A surface that mixes charged side chains with aliphatic ones poses a chemical problem: a binder must cover the nonpolar parts without burying charges unpaired. The surface here belonged to a DUF1488 family protein from Hyphomicrobiales, and the binder was an antibody Fv. All structures and changes in binding came from computational prediction, and none was measured in the laboratory.

Target sequence: MGSYRISVRRDIALAEFSVGVHDESCKSLARVDALSTMHAKKVARDLISLVRRRDPDGVFTVRRDLRPTA

Starting Fv: VH: QVQLQQSGAELARPGASVKLSCKATGYTLTSLNIQWVKQRPGQGMEWIGAIFLALGYTRYTQKFKGKATLTADKSSSTAFMQLRSLASEDSAVYYCARRLNFDYGNYFDYWGQGTTLTVSS VL: QAVVTQESALTTSPGETVTLTCRSSTGAVRPGLYANWVQEKPDHLFTGLIGGTSNRVPGVPARFSGSLIGDKAALTITGAQTEDEAIYFCALRYKGQWVFGGGTKLTVL

Predicted complex (target, then binder):
């Protein structure tokens, strides 16, 4: 049973999102680009499901790294 | 060491379809993000689209929507690009490349050797 | 539609420092365009060099560096070598899509 972090970052130049999942040692397991907040939420759920195929009891936290637009 | 092995040269007639492949070795399924690029002599390089193999998510340049379809077979770590309704302007060398996201530097690192497609009437 | 512009050709000599540039039709190249540099050698041998403006791909020689200079992305080769003779493409990212420049043919004499 592992601990994982969902990272949501905004691409400040294009108003796009990058959604990643990391393990507890901060190793990036996957990252997928998204074009909207709604798409980013779907990507986050799909990444959780992908990790849970290998670790069904995994615990997830979500961290948003939303940077101000310039 | 990651390697991308592309399928061999293709000869096709106008109106036909072709399916090109890109097999990754030395790679984990969850991090495979494959980009497809078209290179024509004198026309430079055009980005066609990308597929995130583990989830099947795709993205296309507008020009290639309806022309190209990106798919993947997770069990063989292989990405595919199907080109439909072939015309002479589809004659090119097609490359696959891996892109790492900005957690890792956000670059294209490994490239396939290219697949030459010739469309002749 | 964005256009990415590069010098068509440059000539340098072994040991010289040469800088290739990459301009965006949309304005100044900012870090958010994630400038990438890719080398094409003879027989369609492509190698990634730089991404995210300045992040060197592992195994790429330290003589290759990426930066922003003025309104452009730049690839600098400090102490060019004869094996650096190649075509260099830059790519910029717009709304999750990549646009390549026309490529710069670098000749090392």
């Amino acid at each position: 049973m592992g601990s994982y972090r969902i990272s949501v970052r905004r691409d400040i130049a294009l108003a796009e999102f990058s959604v990643g999942v990391h393990d507890e040692s901060c190793k990036s397991l996957a990252r997928v680009d998204a074009l909207s907040t709604m798409h980013a939420k779907k990507v986050a759920r799909d990444l959780i499901s992908l990790v849970r195929r290998r670790d069904p009891d995994g615990v997830f936290t979500v961290r948003r790294d939303l940077r101000p637009t310039a | 060491q990651v390697q991308l092995q592309q399928s061999g040269a293709e000869l096709a007639r106008p109106g036909a379809s072709v399916k090109l492949s890109c097999k990754a070795t030395g790679y984990t399924l969850t991090s495979l993000n494959i980009q497809w690029v078209k290179q024509r002599p004198g026309q430079g390089m055009e980005w066609i689209g990308a597929i995130f193999l583990a989830l099947g998510y795709t993205r296309y340049t507008q020009k290639f929507k309806g022309k190209a379809t990106l798919t993947a077979d997770k069990s063989s770590s292989t990405a595919f690009m199907q080109l439909r309704s072939l015309a002479s302007e589809d004659s090119a060398v097609y490359y696959c490349a891996r892109r790492l996201n900005f957690d890792y530097g956000n670059y294209f690192d490994y490239w396939g050797q290219g697949t030459t497609l010739t469309v002749s009437s | 539609q964005a256009v990415v512009t590069q010098e068509s050709a440059l000539t340098t000599s072994p040991g010289e420092t040469v800088t290739l540039t990459c301009r965006s039709s949309t304005g100044a190249v900012r870090p958010g365009l994630y400038a990438n540099w890719v080398q094409e050698k003879p027989d369609h041998l492509f190698t990634g060099l730089i991404g995210g403006t300045s992040n060197r791909v592992p195994g790429v020689p330290a003589r290759f560096s990426g930066s922003l200079i003025g309104d452009k992305a730049a690839l600098t080769i400090t102490g060019a070598q004869t094996e650096d003779e190649a075509i260099y493409f830059c790519a910029l990212r717009y709304k999750g899509q990549w646009v390549f420049g026309g490529g710069t043919k670098l000749t090392v004499l």

Binder residues are marked HC (heavy chain) or LC (light chain) and numbered sequentially along each chain; unmarked residues belong to the target. Each variant was compared with the parent sequence, the best design up to that point.

## Variant 1: HC Tyr104Trp

This replacement enlarged an aromatic residue in CDR-H3. The starting Fv had no reliable pose, so the tyrosine's contacts were unknown. According to the model, the change likely diminished binding. The pose stayed uncertain, and the parent sequence was kept.

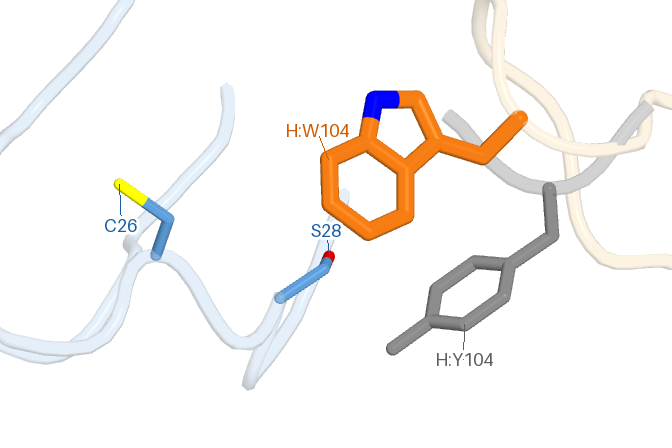
HC Tyr104Trp near Cys26 and Ser28, with the old side chain gray, the new one orange and target residues blue. The close-ups each come from a single predicted structure, whose polar contacts are dashed; the text goes by what most predictions agree on, which may be fewer bonds.

## Variant 2: HC Ala54Tyr + Leu55Trp

Two aliphatic CDR-H2 residues with no assignable contacts became large aromatics. Following these replacements, predicted binding was reduced. No dependable pose emerged to implicate either one.

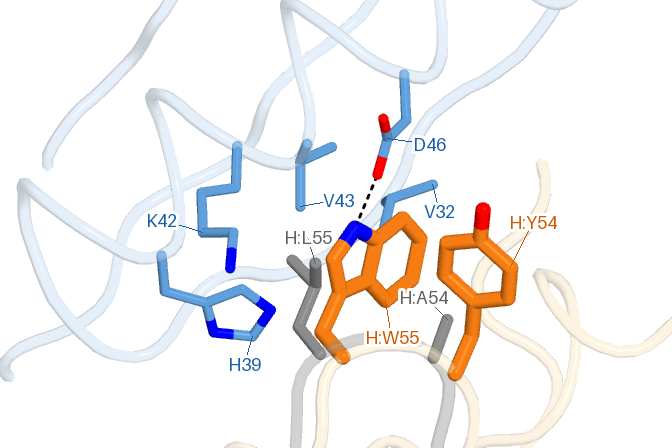
HC Ala54Tyr + Leu55Trp near Val32, His39, Lys42, Val43 and Asp46, with the old binder overlaid on the new pose.

## Variant 3: HC Phe52Ile

A CDR-H2 ring, its partners unknown, gave way to a branched aliphatic side chain. With this replacement, binding was expected to go down. The complex remained too poorly defined to show why.

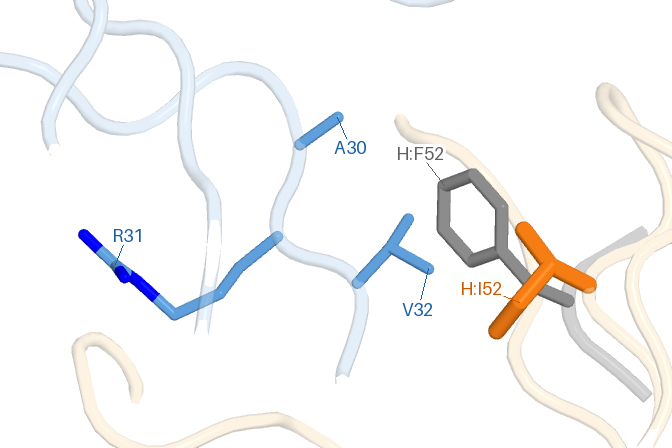
HC Phe52Ile beside Ala30, Arg31 and Val32.

## Variant 4: HC Tyr57Gly

This replacement removed another CDR-H2 side chain whose contacts were unresolved. Given glycine, the Fv was predicted to bind the target worse. Its placement was still uncertain.

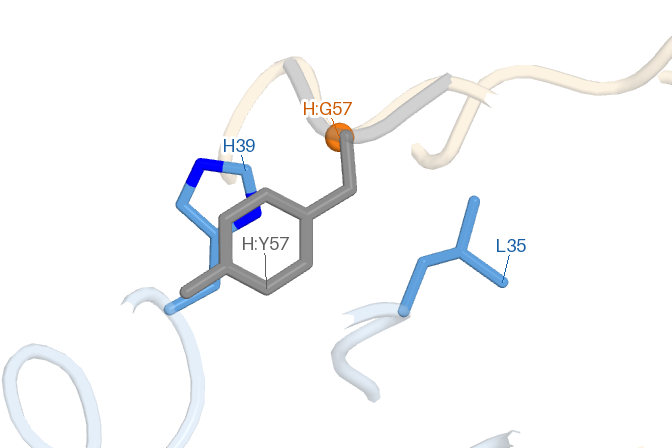
HC Tyr57Gly near Leu35 and His39, with the old binder superposed on the new pose.

## Variant 5: HC Thr30Ser + Tyr57Asp

A CDR-H1 threonine lost its methyl group and the same CDR-H2 tyrosine became acidic; neither had known partners. The combination seemed to hurt predicted binding. The two effects could not be separated, and no firm pose appeared.

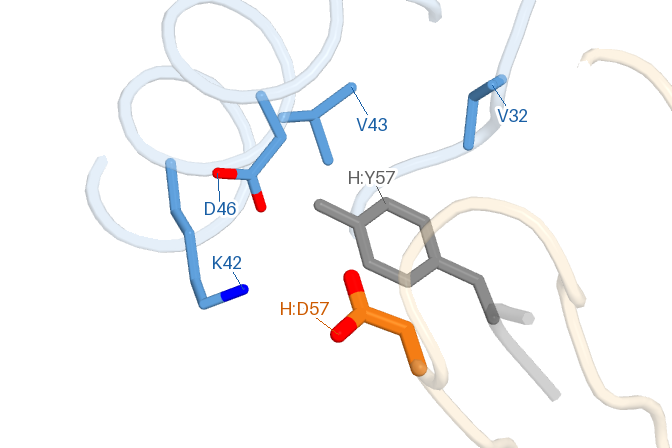
HC Tyr57Asp near Val32, Lys42, Val43 and Asp46.

## Variant 6: HC Tyr57Pro

The tyrosine, still without defined contacts, was exchanged for backbone-constraining proline. The model indicated that this likely weakened binding. The pose was again unreliable, but every variant lacking this tyrosine had fared worse, suggesting that its ring or hydroxyl was useful.

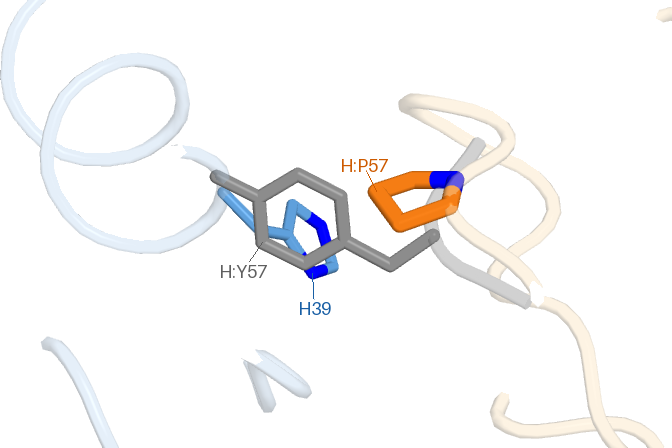
HC Tyr57Pro near His39, with the old binder overlaid on the new pose.

## Variant 7: HC Leu55Gln + LC Lys95Arg

A CDR-H2 leucine became polar and a CDR-L3 lysine became another base, both without established contacts. After these replacements, computed binding was reduced. No structural explanation was available, and the starting Fv remained the parent sequence.

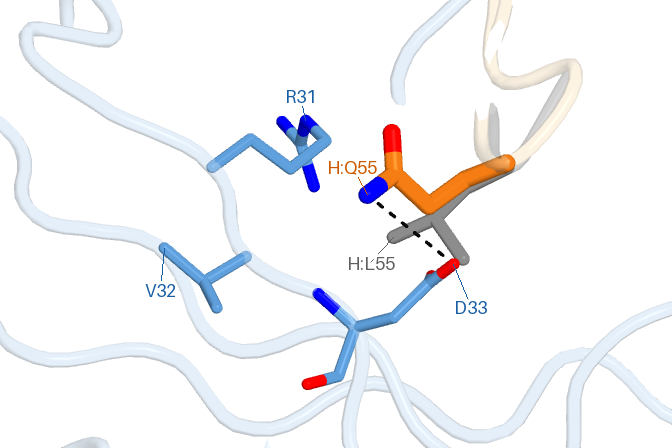
HC Leu55Gln near Arg31, Val32 and Asp33, with the old binder superposed on the new pose.

## Variant 8: HC Ser31Phe

A small polar CDR-H1 residue with no known partner became aromatic. With this replacement applied, binding was predicted to go up. A defined pose appeared, with the ring against Val21, Leu29, Ala30, Leu50 and Val51. Filling this hydrophobic patch between strand and helix probably anchored the Fv. The variant became the parent sequence.

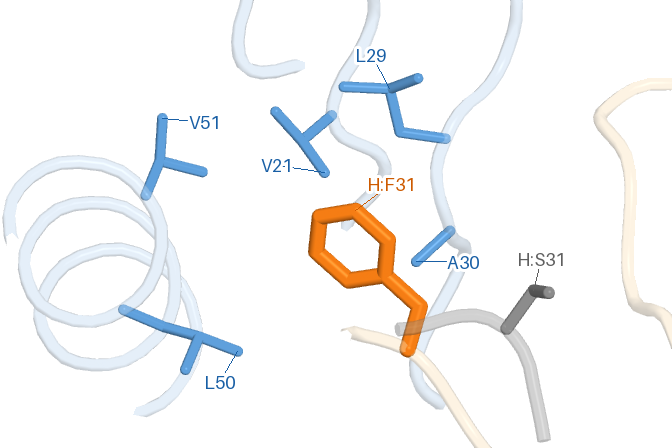
HC Ser31Phe among Val21, Leu29, Ala30, Leu50 and Val51.

## Variant 9: LC Gly32Tyr

This CDR-L1 glycine only grazed Leu14 and Ala70. Given tyrosine, the Fv would likely bind better, by the model's estimate. The ring rested on Leu14, plausibly covering nonpolar surface that glycine could not. Elsewhere, hydrogen bonds joined HC Tyr57 to Lys42 and LC Tyr34 to Arg9, and HC Asp103 formed a salt bridge with Arg5. The replacement was carried forward.

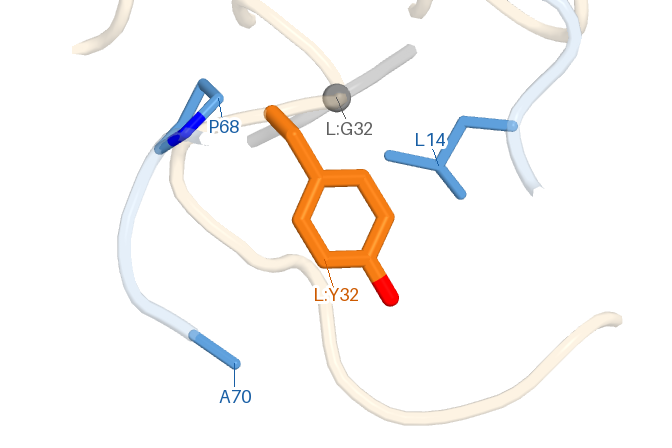
LC Gly32Tyr beside Leu14, Pro68 and Ala70.

## Variant 10: HC Asn33Asp + Phe102Asp

HC Asn33 in CDR-H1 lightly touched Arg31, and HC Phe102 in CDR-H3 just reached Ser28. Making both acidic seemed to help predicted binding, and both replacements were kept. HC Asp33 had no persistent contact, while HC Asp102 lay against Ser28.

CDR-H1 gained three hydrogen bonds: the HC Leu29 backbone to Arg54, HC Thr30 to the Ser28 backbone, and HC Phe31 to Leu29, backbone to backbone. HC Phe31 left Val51, and the hydrogen bonds from HC Tyr57 to Lys42 and the HC Asn101 backbone to Ser28 were lost. The reseated loop, or added negative charge near an arginine-rich face, may explain the gain, but neither replacement was tested alone.

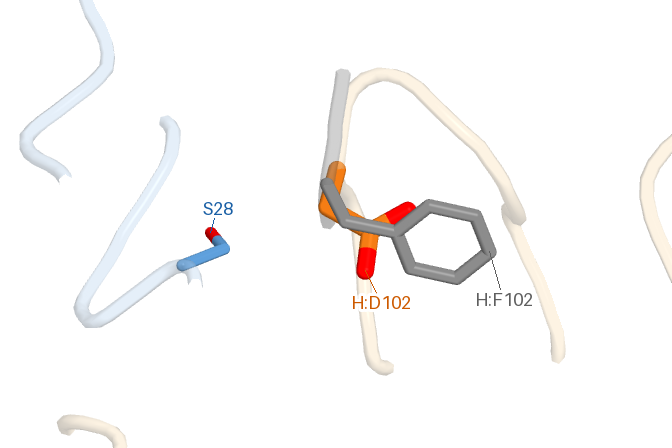
HC Phe102Asp beside Ser28.

## Variant 11: HC Thr30Ile

The threonine hydrogen-bonded to the Ser28 backbone. By the model's account, isoleucine likely diminished binding. It packed against Leu50 and Arg54, but the neighboring CDR-H1 backbone bonds to Leu29 and Arg54 disappeared, and HC Phe31 shifted from Arg54 to Val51. New hydrogen bonds from HC Asp103 to His22 and the LC Lys95 backbone to Glu16 did not compensate. The small hydroxyl-bearing residue had probably held the loop in place.

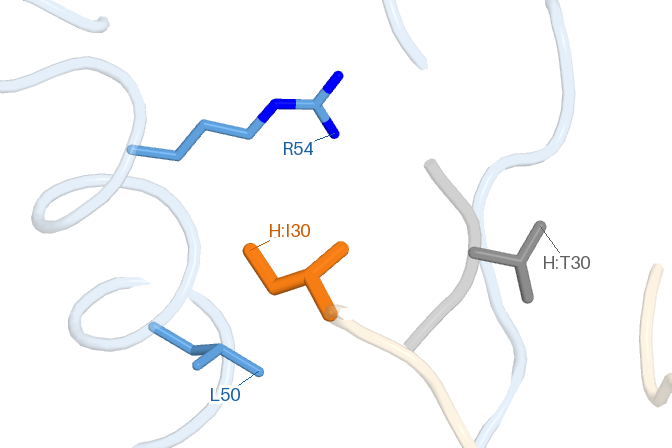
HC Thr30Ile near Leu50 and Arg54, with the old binder overlaid on the new pose.

## Variant 12: LC Arg30Tyr

This CDR-L1 arginine hydrogen-bonded to the Ala70 backbone. Following its replacement, predicted binding was essentially unaltered. The tyrosine found no lasting partner, while HC Asp103 gained a hydrogen bond to His22. The lost bond was perhaps dispensable or offset, and the parent sequence stood.

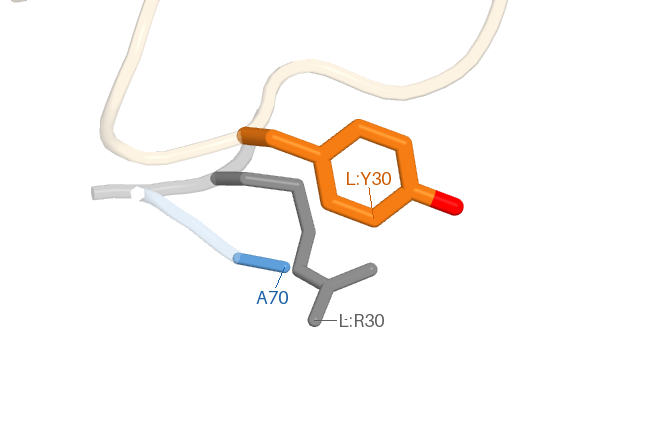
LC Arg30Tyr near Ala70.

## Variant 13: LC Pro31Thr

The adjacent proline made no stable target contact. With threonine there, binding was expected to stay about flat. The new residue merely brushed Ala70, consistent with a peripheral position, and was not retained.

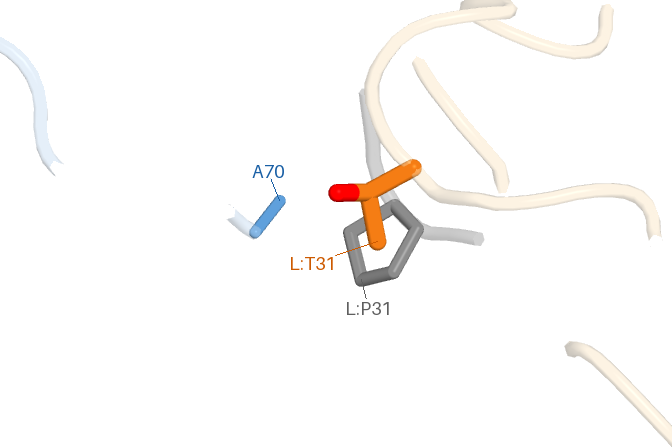
LC Pro31Thr near Ala70.

## Variant 14: HC Thr30Tyr

The threonine bonded to the Ser28 backbone was exchanged for an aromatic residue. The Fv was predicted to bind far worse. Tyrosine leaned on Arg54, but as with isoleucine, the CDR-H1 hydrogen bonds were lost and HC Phe31 traded Arg54 for Val51. Added contact between HC Asp103 and His22 did not make up for this. Tyrosine's hydroxyl was presumably too far out to substitute for threonine's, and its bulk may have displaced the loop.

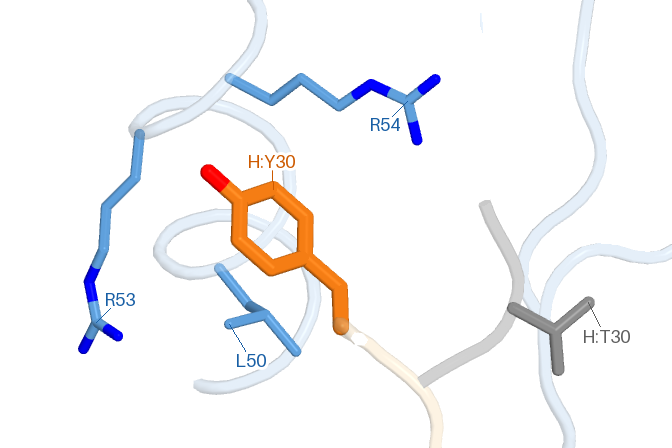
HC Thr30Tyr near Leu50, Arg53 and Arg54, with the old binder superposed on the new pose.

## Variant 15: HC Asn101Phe + LC Arg93Tyr

HC Asn101 in CDR-H3 lay against Arg31, and LC Arg93 in CDR-L3 formed salt bridges with Glu16 and Asp33. The change to two aromatics seemed to help computed binding. HC Phe101 covered both Ser18 and Arg31, and LC Tyr93 hydrogen-bonded to Asp33. Broader packing on the strands may have outweighed the lost salt bridges, although the individual contributions were not resolved. Both replacements entered the parent sequence.

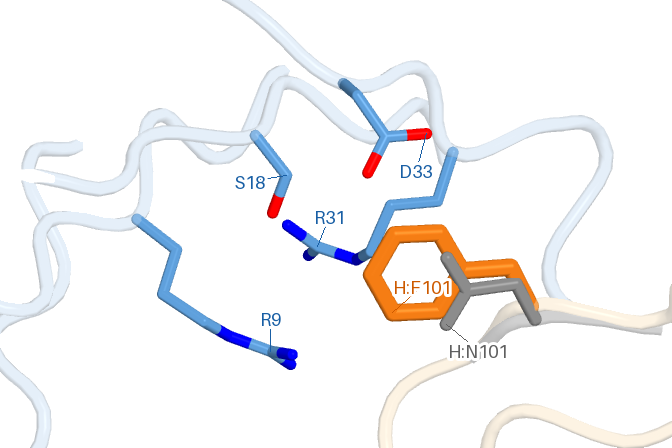
HC Asn101Phe among Arg9, Ser18, Arg31 and Asp33.

## Variant 16: HC Asp103Thr + LC Lys95Asn

HC Asp103 formed salt bridges with Arg5, Arg9 and Arg31 and a hydrogen bond with His22. LC Lys95 packed against Glu16 and bonded to it through its backbone. The model indicated that neutralizing both likely diminished binding greatly. HC Thr103 bonded to His22 and, through its backbone, to Arg9, while LC Asn95 only skimmed Leu14, Ala15 and Glu16. Leaving the arginine cluster without this counter-charge was a plausible cause, though the LC replacement may have contributed.

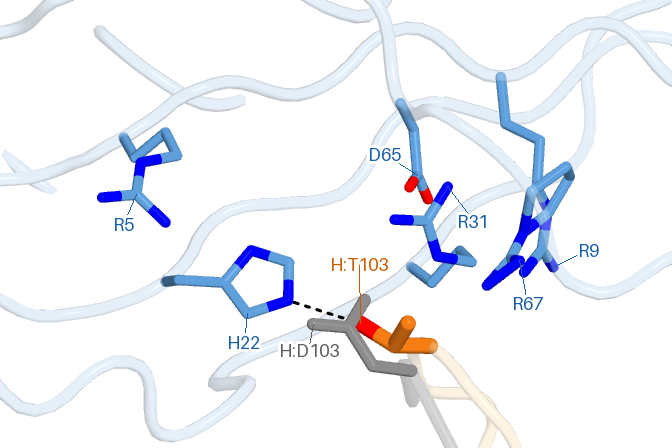
HC Asp103Thr among Arg5, Arg9, His22, Arg31, Asp65 and Arg67.

## Resulting design and site preferences

The best design was variant 15, carrying HC Ser31Phe + Asn33Asp + Asn101Phe + Phe102Asp and LC Gly32Tyr + Arg93Tyr. It was predicted to bind far better than the starting Fv, with moderate confidence in the interface.

Final Fv: VH: QVQLQQSGAELARPGASVKLSCKATGYTLTFLDIQWVKQRPGQGMEWIGAIFLALGYTRYTQKFKGKATLTADKSSSTAFMQLRSLASEDSAVYYCARRLFDDYGNYFDYWGQGTTLTVSS VL: QAVVTQESALTTSPGETVTLTCRSSTGAVRPYLYANWVQEKPDHLFTGLIGGTSNRVPGVPARFSGSLIGDKAALTITGAQTEDEAIYFCALYYKGQWVFGGGTKLTVL

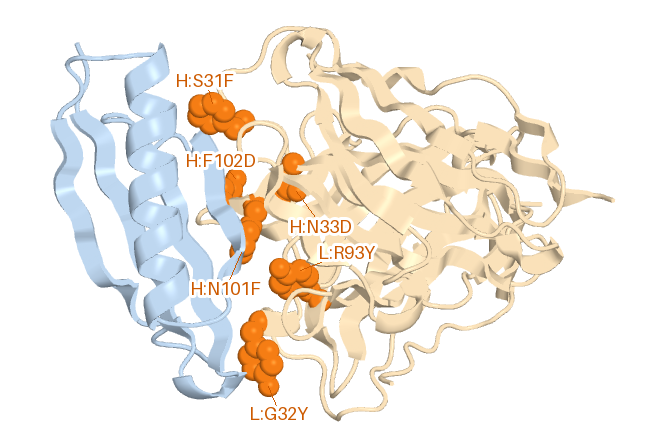
The final complex, with the target pale blue, the binder pale orange and side chains that differ from the start as orange spheres.

The predictions favored aromatic cover for the target's nonpolar surface: HC Phe31 on Leu29, Ala30 and Leu50, and LC Tyr32 on Leu14. The original CDR-H2 extended this cover, with HC Phe52, Ala54 and Leu55 around Leu50, and HC Tyr57 on Val32 and Val43 while hydrogen-bonding to Asp46. Every variant altering these four residues was predicted to be worse, although all were tested before a pose was defined.

On the strands, the favored arrangement placed an acid at HC 103 among Arg5, Arg9 and Arg31, a ring at HC 101 over Arg31, and LC Lys95 against Glu16. Asp33 was met by the bases HC Arg59 and Arg99 and by LC Tyr93. HC 30 was best left as threonine, bonded to the Ser28 backbone, whereas LC 30 and 31 tolerated the replacements tried. The predictions argued against larger, more hydrophobic residues at HC 30, loss of the rings at HC 52 and 57, and joint removal of the charges at HC 103 and LC 95.